# Swapping residues in a nanobody against a Streptomyces DksA-type protein

The starting design is a nanobody set against a DksA C4-type domain-containing protein from Streptomyces, possibly just one domain of it.

Target: MHDPHPSELSRLAKLRVVEEYQAHQLERTRAVIRELEAEQERQRERDKKRRIEVSWKLQPSRADGGVALLHRANCGLYTKQIGYLDAMEAQIAMAEEGIECCQICRPQD

Starting nanobody: QVQLQESGGGLVQPGGSLRLSCAASGSISRITNVGWYRQAPGKQREPVAISISDRIPDYAEPVKGRFTISRDNAQNKVYLQMNSLKPEDTAVYYCWLLVAGSSSASWGQGTQVTVSS

Predicted structure:
């Protein structure tokens, strides 16, 4: 095995310095990507929470002469819903004498 | 309390049509919420069509484009037009409503709809 030429060793050393610089720049880029991905996840969670907070559903009375119940959209006590109320509709519903608020999901809070 | 009387059910072949009516009587001021529900044998009562306040009605997915809820506030009647009927639509259909100022909601007695060849 012959020894490498001195100019080849110098070129190798220069390339190692370039490699370290590029690796550093790559890690800076990766750190920015991680921060942007984390912010996107936080935004998705805020949007999900907001959607739940601004939607309601109305359960019809169980029996003739009973009262209807207002629930938040995510209430598990009434899941057979085909329409949702917005905030204004929910406020109107809360004012109706024949509609009461669910004690579990507490749509009035 | 408001009393509800449903009519218009019956036996019909697949592809046929029926119009259900729900007549409200008693102390009626203004109908604020109305719906049609159905219950097939061995199943829980489920919503079919709902009209809340003045907004566009909501329909259960299996009936969208085939069923239409409407109301005549002057006559205190609610309707369900059912087109392109399928055997899966076989159920007892119930009218439900709430009027302004009432402390309770009302159910009709139900009307049988049977879709069979």
């Amino acid at each position: 095995m012959h020894d490498p030429h001195p100019s080849e060793l110098s070129r190798l050393a220069k390339l190692r310095v370039v490699e370290e610089y590029q690796a550093h720049q790559l890690e800076r880029t990766r750190a920015v990507i991680r921060e942007l991905e984390a912010e996107q996840e936080r935004q998705r969670e805020r949007d999900k929470k907001r959607r739940i907070e601004v939607s309601w559903k109305l359960q019809p009375s169980r029996a003739d002469g009973g009262v209807a119940l207002l629930h938040r959209a995510n209430c598990g006590l009434y899941t057979k819903q085909i329409g949702y109320l917005d905030a204004m509709e929910a406020q109107i519903a809360m004012a109706e004498e024949g509609i009461e608020c669910c004690q579990i999901c507490r749509p009035q809070d | 309390q408001v009393q509800l009387q449903e009519s218009g059910g019956g036996l019909v072949q697949p592809g046929g049509s029926l119009r259900l009516s729900c007549a409200a009587s008693g102390s009626i001021s203004r109908i604020t919420n109305v719906g049609w529900y159905r219950q097939a044998p061995g199943k829980q009562r489920e919503p079919v069509a709902i009209s809340i306040s003045d907004r566009i009605p909501d329909y259960a997915e299996p009936v969208k484009g085939r069923f239409t809820i409407s109301r005549d506030n002057a006559q205190n009647k609610v309707y369900l037009q059912m087109n392109s009927l399928k055997p899966e639509d076989t159920a007892v259909y119930y009218c439900w409503l709430l009027v302004a100022g009432s402390s309770s909601a009302s159910w009709g007695q139900g009307t049988q709809v049977t879709v069979s060849s």

Numbering is sequential along each chain, without an antibody scheme. All structures and binding changes here are computed, not measured.

The nanobody's CDR3 loop forms backbone hydrogen bonds with target Gly65, Gly66 and Gly98, while its Trp96 and framework Trp107 lie against the target loop around Pro60 and Ser61. CDR2 covers target Ile82 to Leu85 and reaches helical Glu89. Each variant is built on, and compared with, the current lead, initially this design.

## S102P/S104L

How do proline and leucine fare in CDR3?

Result: The variant ranks far lower. Binder Ser102 had a backbone hydrogen bond with target Gly98, whereas proline, which has no amide hydrogen, only grazes Glu97. Leu104 still rests on target Gly65, but binder Ala105 loses its bond to Gly66. Disrupted backbone pairing is a likely cause, though neither swap is tested alone.

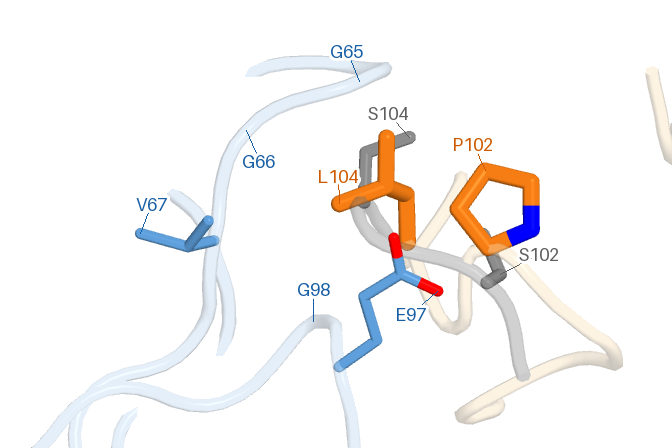
S102P/S104L near target Gly65, Gly66 and Gly98, with old side chains gray, new ones orange and target residues blue. The close-ups each come from a single predicted structure, whose polar contacts are dashed; some don't hold up in repeat predictions, and the text doesn't count them.

## G101R/S106L

What happens when two small CDR3 residues grow?

Result: Binding is predicted to diminish sharply. Binder Gly101 only brushed target Glu96 and Glu97, and Ser106 brushed Asp64. The variant has no reliable pose, so the cause stays open.

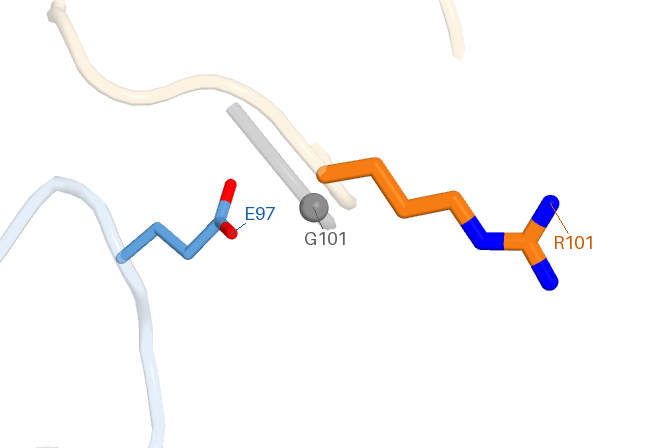
G101R beside target Glu97.

## A105V

What does a branched side chain do at CDR3 position 105?

Result: It ranks far lower. Binder Ala105 paired its backbone with target Gly65 and Gly66, and valine leaves no dependable pose. Extra bulk may be awkward where the backbones run so close.

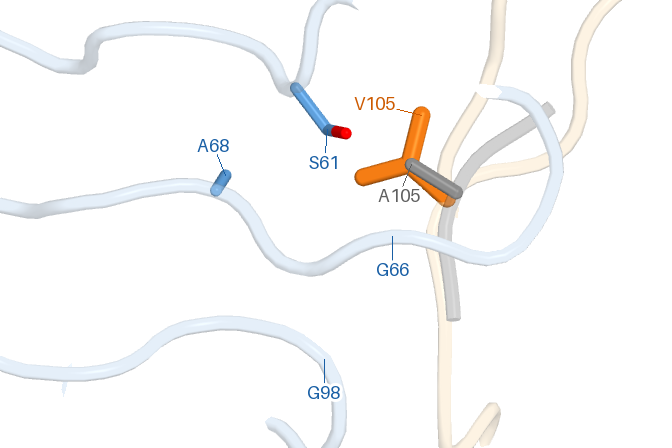
A105V near target Ser61, Gly66, Ala68 and Gly98.

## G101K

How does lysine alone fare at position 101?

Result: A large drop in binding is predicted. Binder Lys101 gains a backbone hydrogen bond to target Glu96, which glycine hardly touched, but no salt bridge. The contacts do not explain the drop; perhaps the loop needs glycine's flexibility.

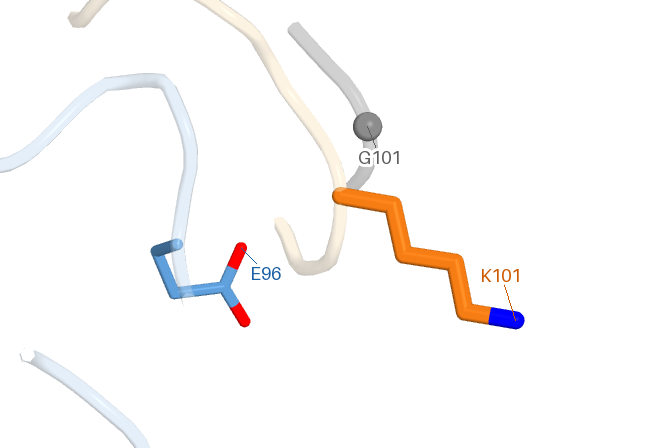
G101K beside target Glu96.

## R55N/S106R

What follows when CDR2 gives up an arginine and CDR3 gains one?

Result: This pair ranks far lower. Binder Arg55 made a salt bridge with target Glu89 and a hydrogen bond to the Tyr84 backbone, while Ser106 contributed little contact. Neutral asparagine cannot form that bridge, but without a credible pose the blame cannot be divided.

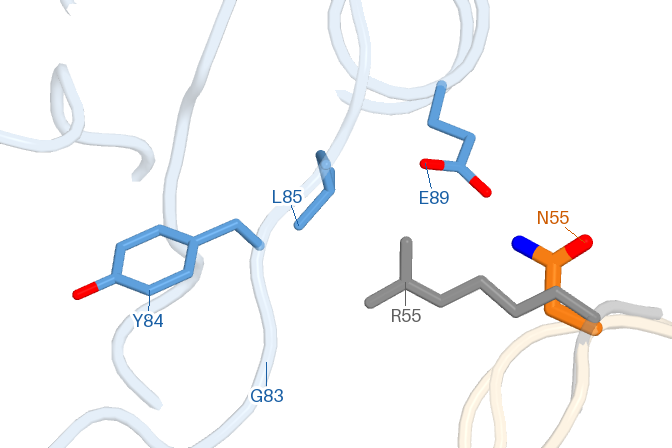
R55N, laid onto the earlier design's pose, near target Tyr84, Leu85 and Glu89.

## T32E

How does an acid fare in CDR1?

Result: The swap is predicted to diminish binding greatly. Binder Thr32 sat at the edge of target Glu96. Repulsion between two glutamates is plausible, although no trustworthy pose emerges to show it.

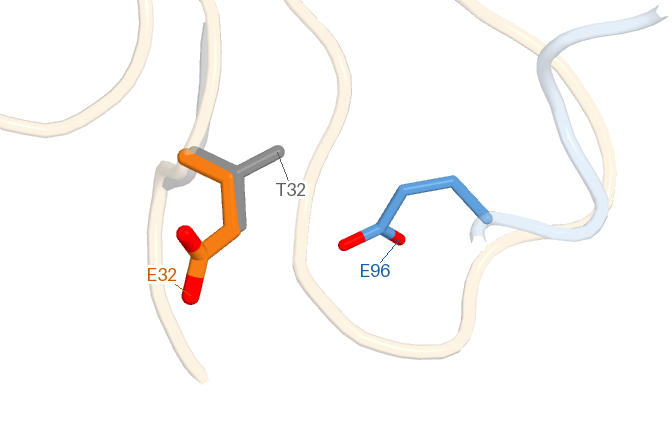
T32E beside target Glu96.

## R55N/A105T

What if asparagine at 55 comes with threonine at 105?

Result: The variant falls far below the current lead. Binder Asn55 hydrogen bonds to target Glu89 but gives up the salt bridge and the Tyr84 bond. Thr105 keeps the backbone pairing and adds hydrogen bonds to target Ser61 and Gly66. These additions evidently cannot offset the cost, which may come from either swap.

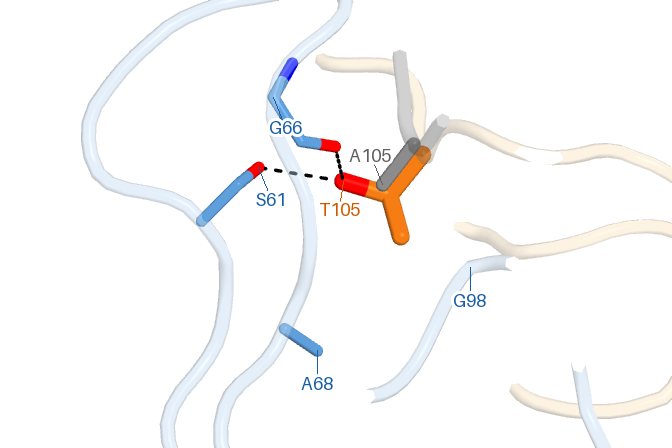
A105T near target Ser61, Gly66, Ala68 and Gly98.

## N33F

What does an aromatic ring do at CDR1 position 33?

Result: It is predicted to boost binding, and the variant becomes the current lead. Binder Asn33 scarcely reached target Leu58 and Ile99. Phenylalanine packs against both, plus Leu85 and Ala93, probably burying a hydrophobic patch that a short polar residue left poorly covered. Binder Leu98 and Gly101 also gain contact with target Glu96.

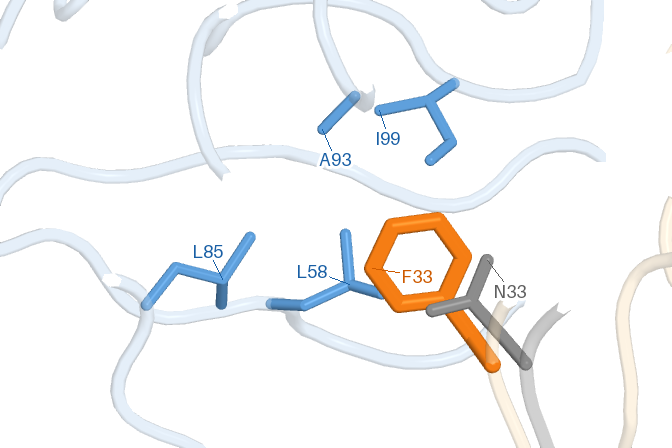
N33F among target Leu58, Leu85, Ala93 and Ile99.

## F33L/R55S

How do smaller residues fare at 33 and 55?

Result: Together they rank lower. Binder Leu33 keeps target Leu58 and Ile99 but misses Leu85 and Ala93. Ser55 hydrogen bonds to target Glu89, without arginine's salt bridge or Tyr84 bond. Either loss could matter.

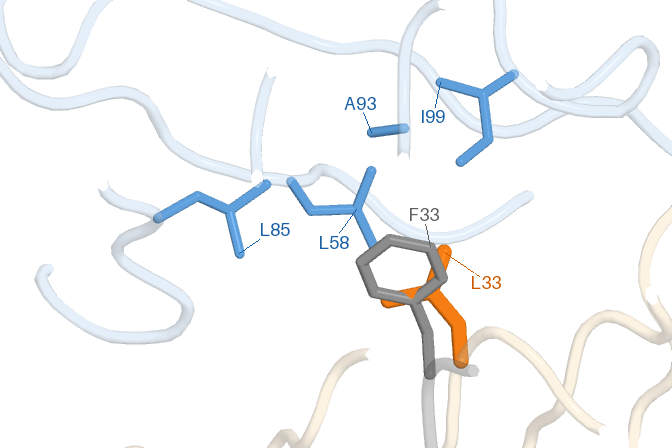
F33L among target Leu58, Leu85, Ala93 and Ile99.

## R55Y

What does tyrosine alone do at position 55?

Result: It is predicted to diminish binding. Binder Tyr55 lies against target Glu89, but the salt bridge and Tyr84 bond disappear, and binder Phe33 slips off target Leu85. This single swap suggests that arginine's charge and hydrogen bonding matter beyond its bulk.

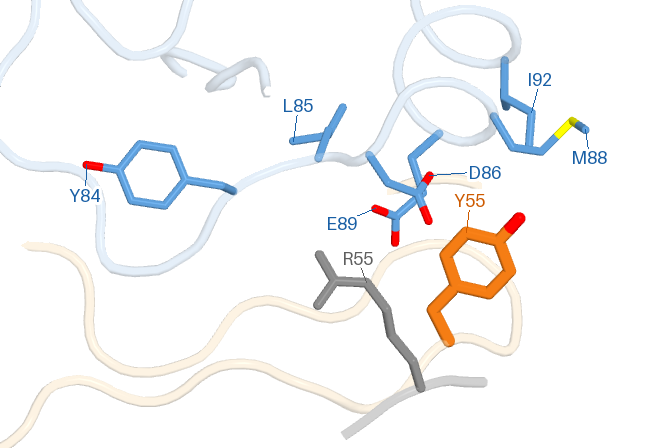
R55Y near target Tyr84, Leu85, Glu89 and Ile92.

## D58Y/A105E

What comes of a ring in CDR2 and an acid in CDR3?

Result: The variant ranks far lower. In the current lead, binder Asp58 touches target Ile82 and hydrogen bonds to the Gly83 and Tyr84 backbone, while Ala105 pairs with Gly65 and Gly66. Either larger residue could crowd a close backbone contact, but the pose is too uncertain to tell.

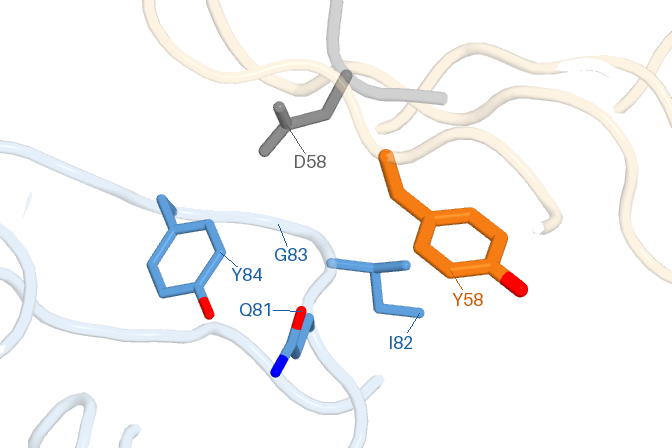
D58Y near target Ile82, Gly83 and Tyr84.

## S103R/S104G

How do arginine and glycine fare in place of two CDR3 serines?

Result: The pair ranks higher and joins Phe33 in the current lead. Binder Arg103, like serine, only skims target Val67, Glu97 and Gly98. Gly104 touches target Gly65 less than serine did, while binder Phe33 now also reaches target Ile92. The local contacts do not explain the gain. Added flexibility or attraction to nearby acids might contribute, but neither swap can be credited alone.

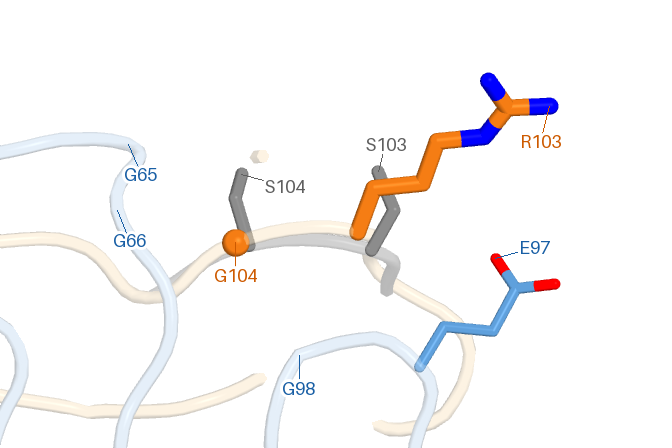
S103R/S104G near target Gly65, Gly66, Glu97 and Gly98.

## Y59W/V99L

What about larger residues at the rim, in CDR2 and CDR3?

Result: Predicted binding diminishes. Binder Trp59 only grazes target Ile82, and Leu99 only grazes Glu96, just as their predecessors did. Binder Asp58 even gains hydrogen bonds, so the contacts leave the decline unexplained.

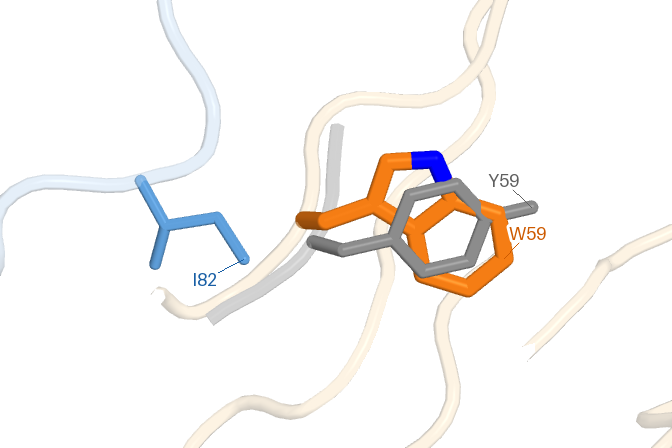
Y59W beside target Ile82.

## I50L/G104W

How does leucine in CDR2 combine with tryptophan in CDR3?

Result: The combination ranks far lower. Binder Leu50 keeps isoleucine's contact with target Ile82. Trp104 presses on target Gly66, which glycine only brushed, and binder Phe33 loses target Ile92, Ala93 and Ile99. The bulky ring may shift the nanobody on the hydrophobic patch, though it is not tested alone.

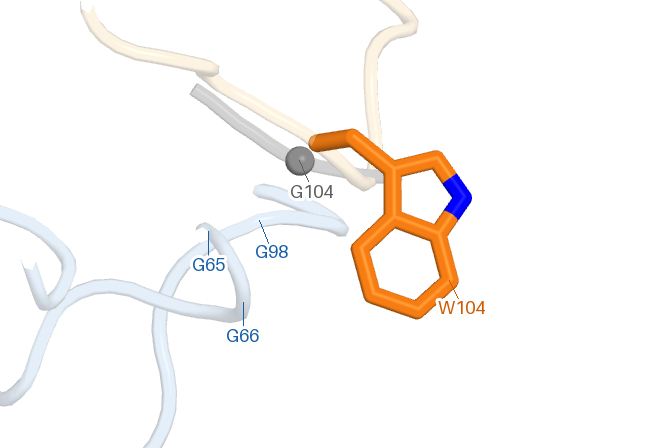
G104W near target Gly65, Gly66 and Gly98.

## I52D/S106D

What do aspartates do in CDR2 and CDR3?

Result: They are predicted to diminish binding steeply, and no reliable pose remains. Binder Ile52 lay against target Leu85 and Glu89, and Ser106 near Asp64. Both swaps put negative charge near a target acid, and one removes hydrophobic cover, so either could be responsible.

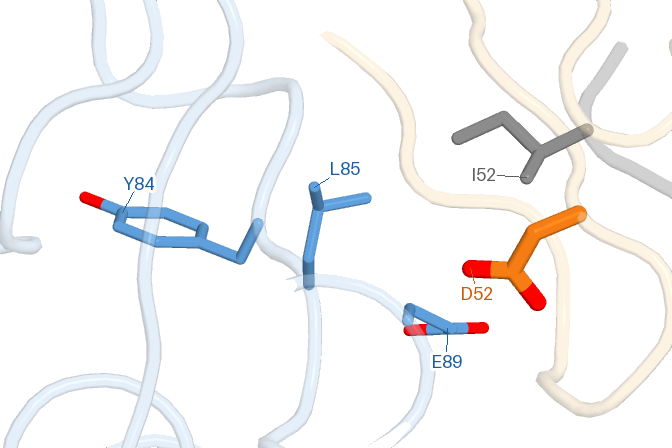
I52D near target Tyr84, Leu85 and Glu89.

## A105V

How does valine at 105 fare on the current lead, with Phe33, Arg103 and Gly104?

Result: It ranks lower. This time a pose holds: binder Val105 keeps alanine's backbone bonds and adds contact with target Ser61 and Ala68. However, binder Trp96 loses target Leu58, and Phe33 loses Ile92. The added bulk may displace more useful packing.

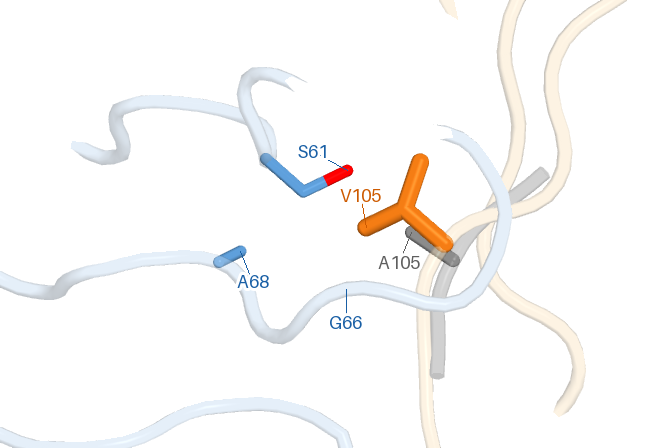
A105V near target Ser61, Gly66 and Ala68.

## F33Y/Y59I

What if position 33 gains a hydroxyl and position 59 loses its ring?

Result: The variant ranks about level with the current lead, which stays. Binder Tyr33 keeps target Leu58 and Ile99 but loses Leu85, Ile92 and Ala93, while Ile59 remains marginal beside Ile82. New contacts, including binder Arg103 against target Glu97, may compensate.

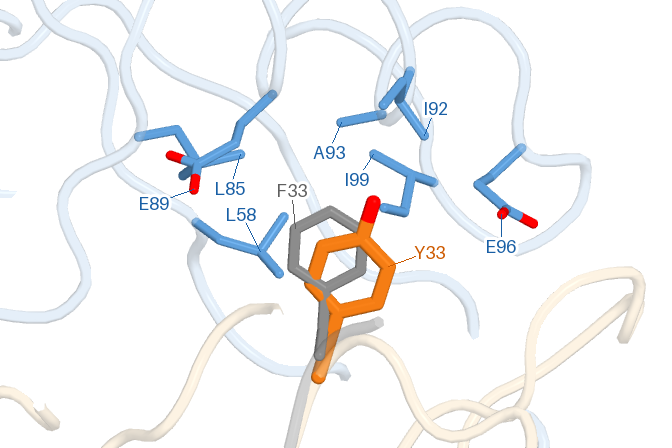
F33Y among target Leu58, Leu85, Ile92, Ala93 and Ile99.

## R55T/W96A

What follows when two large side chains shrink?

Result: The variant ranks far lower and lacks a dependable pose. Binder Trp96, in CDR3, covered target Leu58, Pro60 and Ala68 and hydrogen bonded to Ser61. Alanine cannot fill that space, nor can Thr55 form a salt bridge with target Glu89. Both losses may contribute.

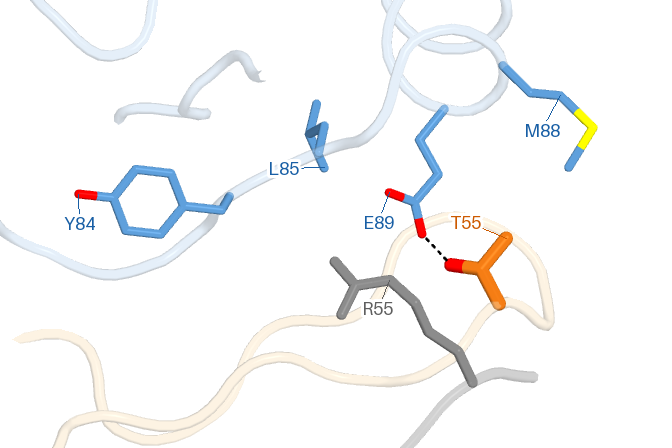
R55T near target Tyr84, Leu85 and Glu89.

## F33Q/D58E

How do glutamine at 33 and a longer acid at 58 fare?

Result: Binding is predicted to diminish greatly. Binder Gln33 hydrogen bonds to target Gln81 but keeps only Leu58 of the hydrophobic patch. Glu58 retains target Ile82 and loses Gly83. Uncovering the patch is a likely cause, though the swaps are not separated.

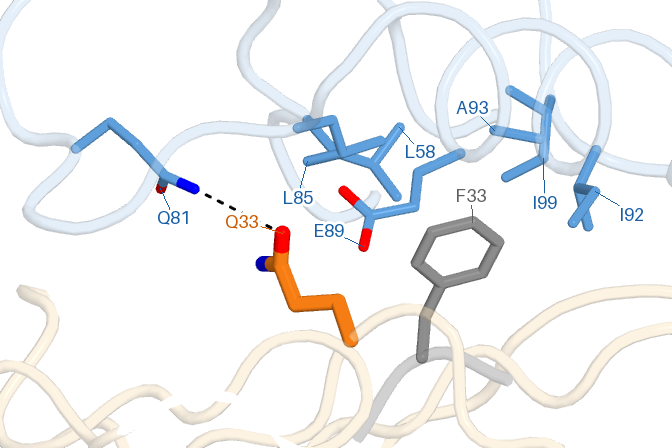
F33Q near target Leu58, Gln81, Leu85 and Ile99.

## What the target wants

The best design overall carries N33F/S103R/S104G. It ranks far higher than the start, and its interface is predicted with confidence.

Final nanobody: QVQLQESGGGLVQPGGSLRLSCAASGSISRITFVGWYRQAPGKQREPVAISISDRIPDYAEPVKGRFTISRDNAQNKVYLQMNSLKPEDTAVYYCWLLVAGSRGASWGQGTQVTVSS

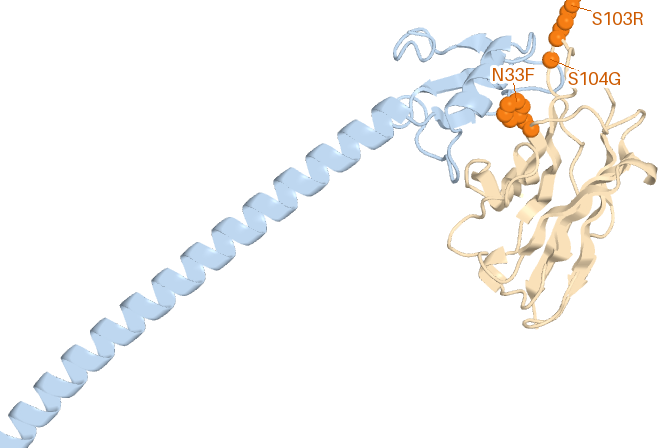
The final complex, target pale blue and binder pale orange, with side chains that differ from the start as orange spheres.

The predictions favor an aromatic residue at binder position 33, facing target Leu58, Leu85, Ile92, Ala93 and Ile99. Phenylalanine covers this patch most fully, and tyrosine appears tolerable. They also favor Arg55, which reaches both target Glu89 and the Tyr84 backbone.

In CDR3, they favor keeping Gly101 and Ala105 small and preserving the backbone bonds from Ser102 and Ala105 to target Gly98, Gly65 and Gly66. Arg103 and Gly104 are supported as a pair. Binder Trp96 and Trp107 cover the target's Pro60 loop, while Ile50, Ile52 and Asp58 meet Ile82 to Leu85, although none is tested alone.

The predictions argue against lysine at binder position 101, valine at 105 and glutamate at 32, near target Glu96. Paired swaps add weaker warnings against proline at 102, bulk at 104, a polar residue at 33 and acids at 52 or 106.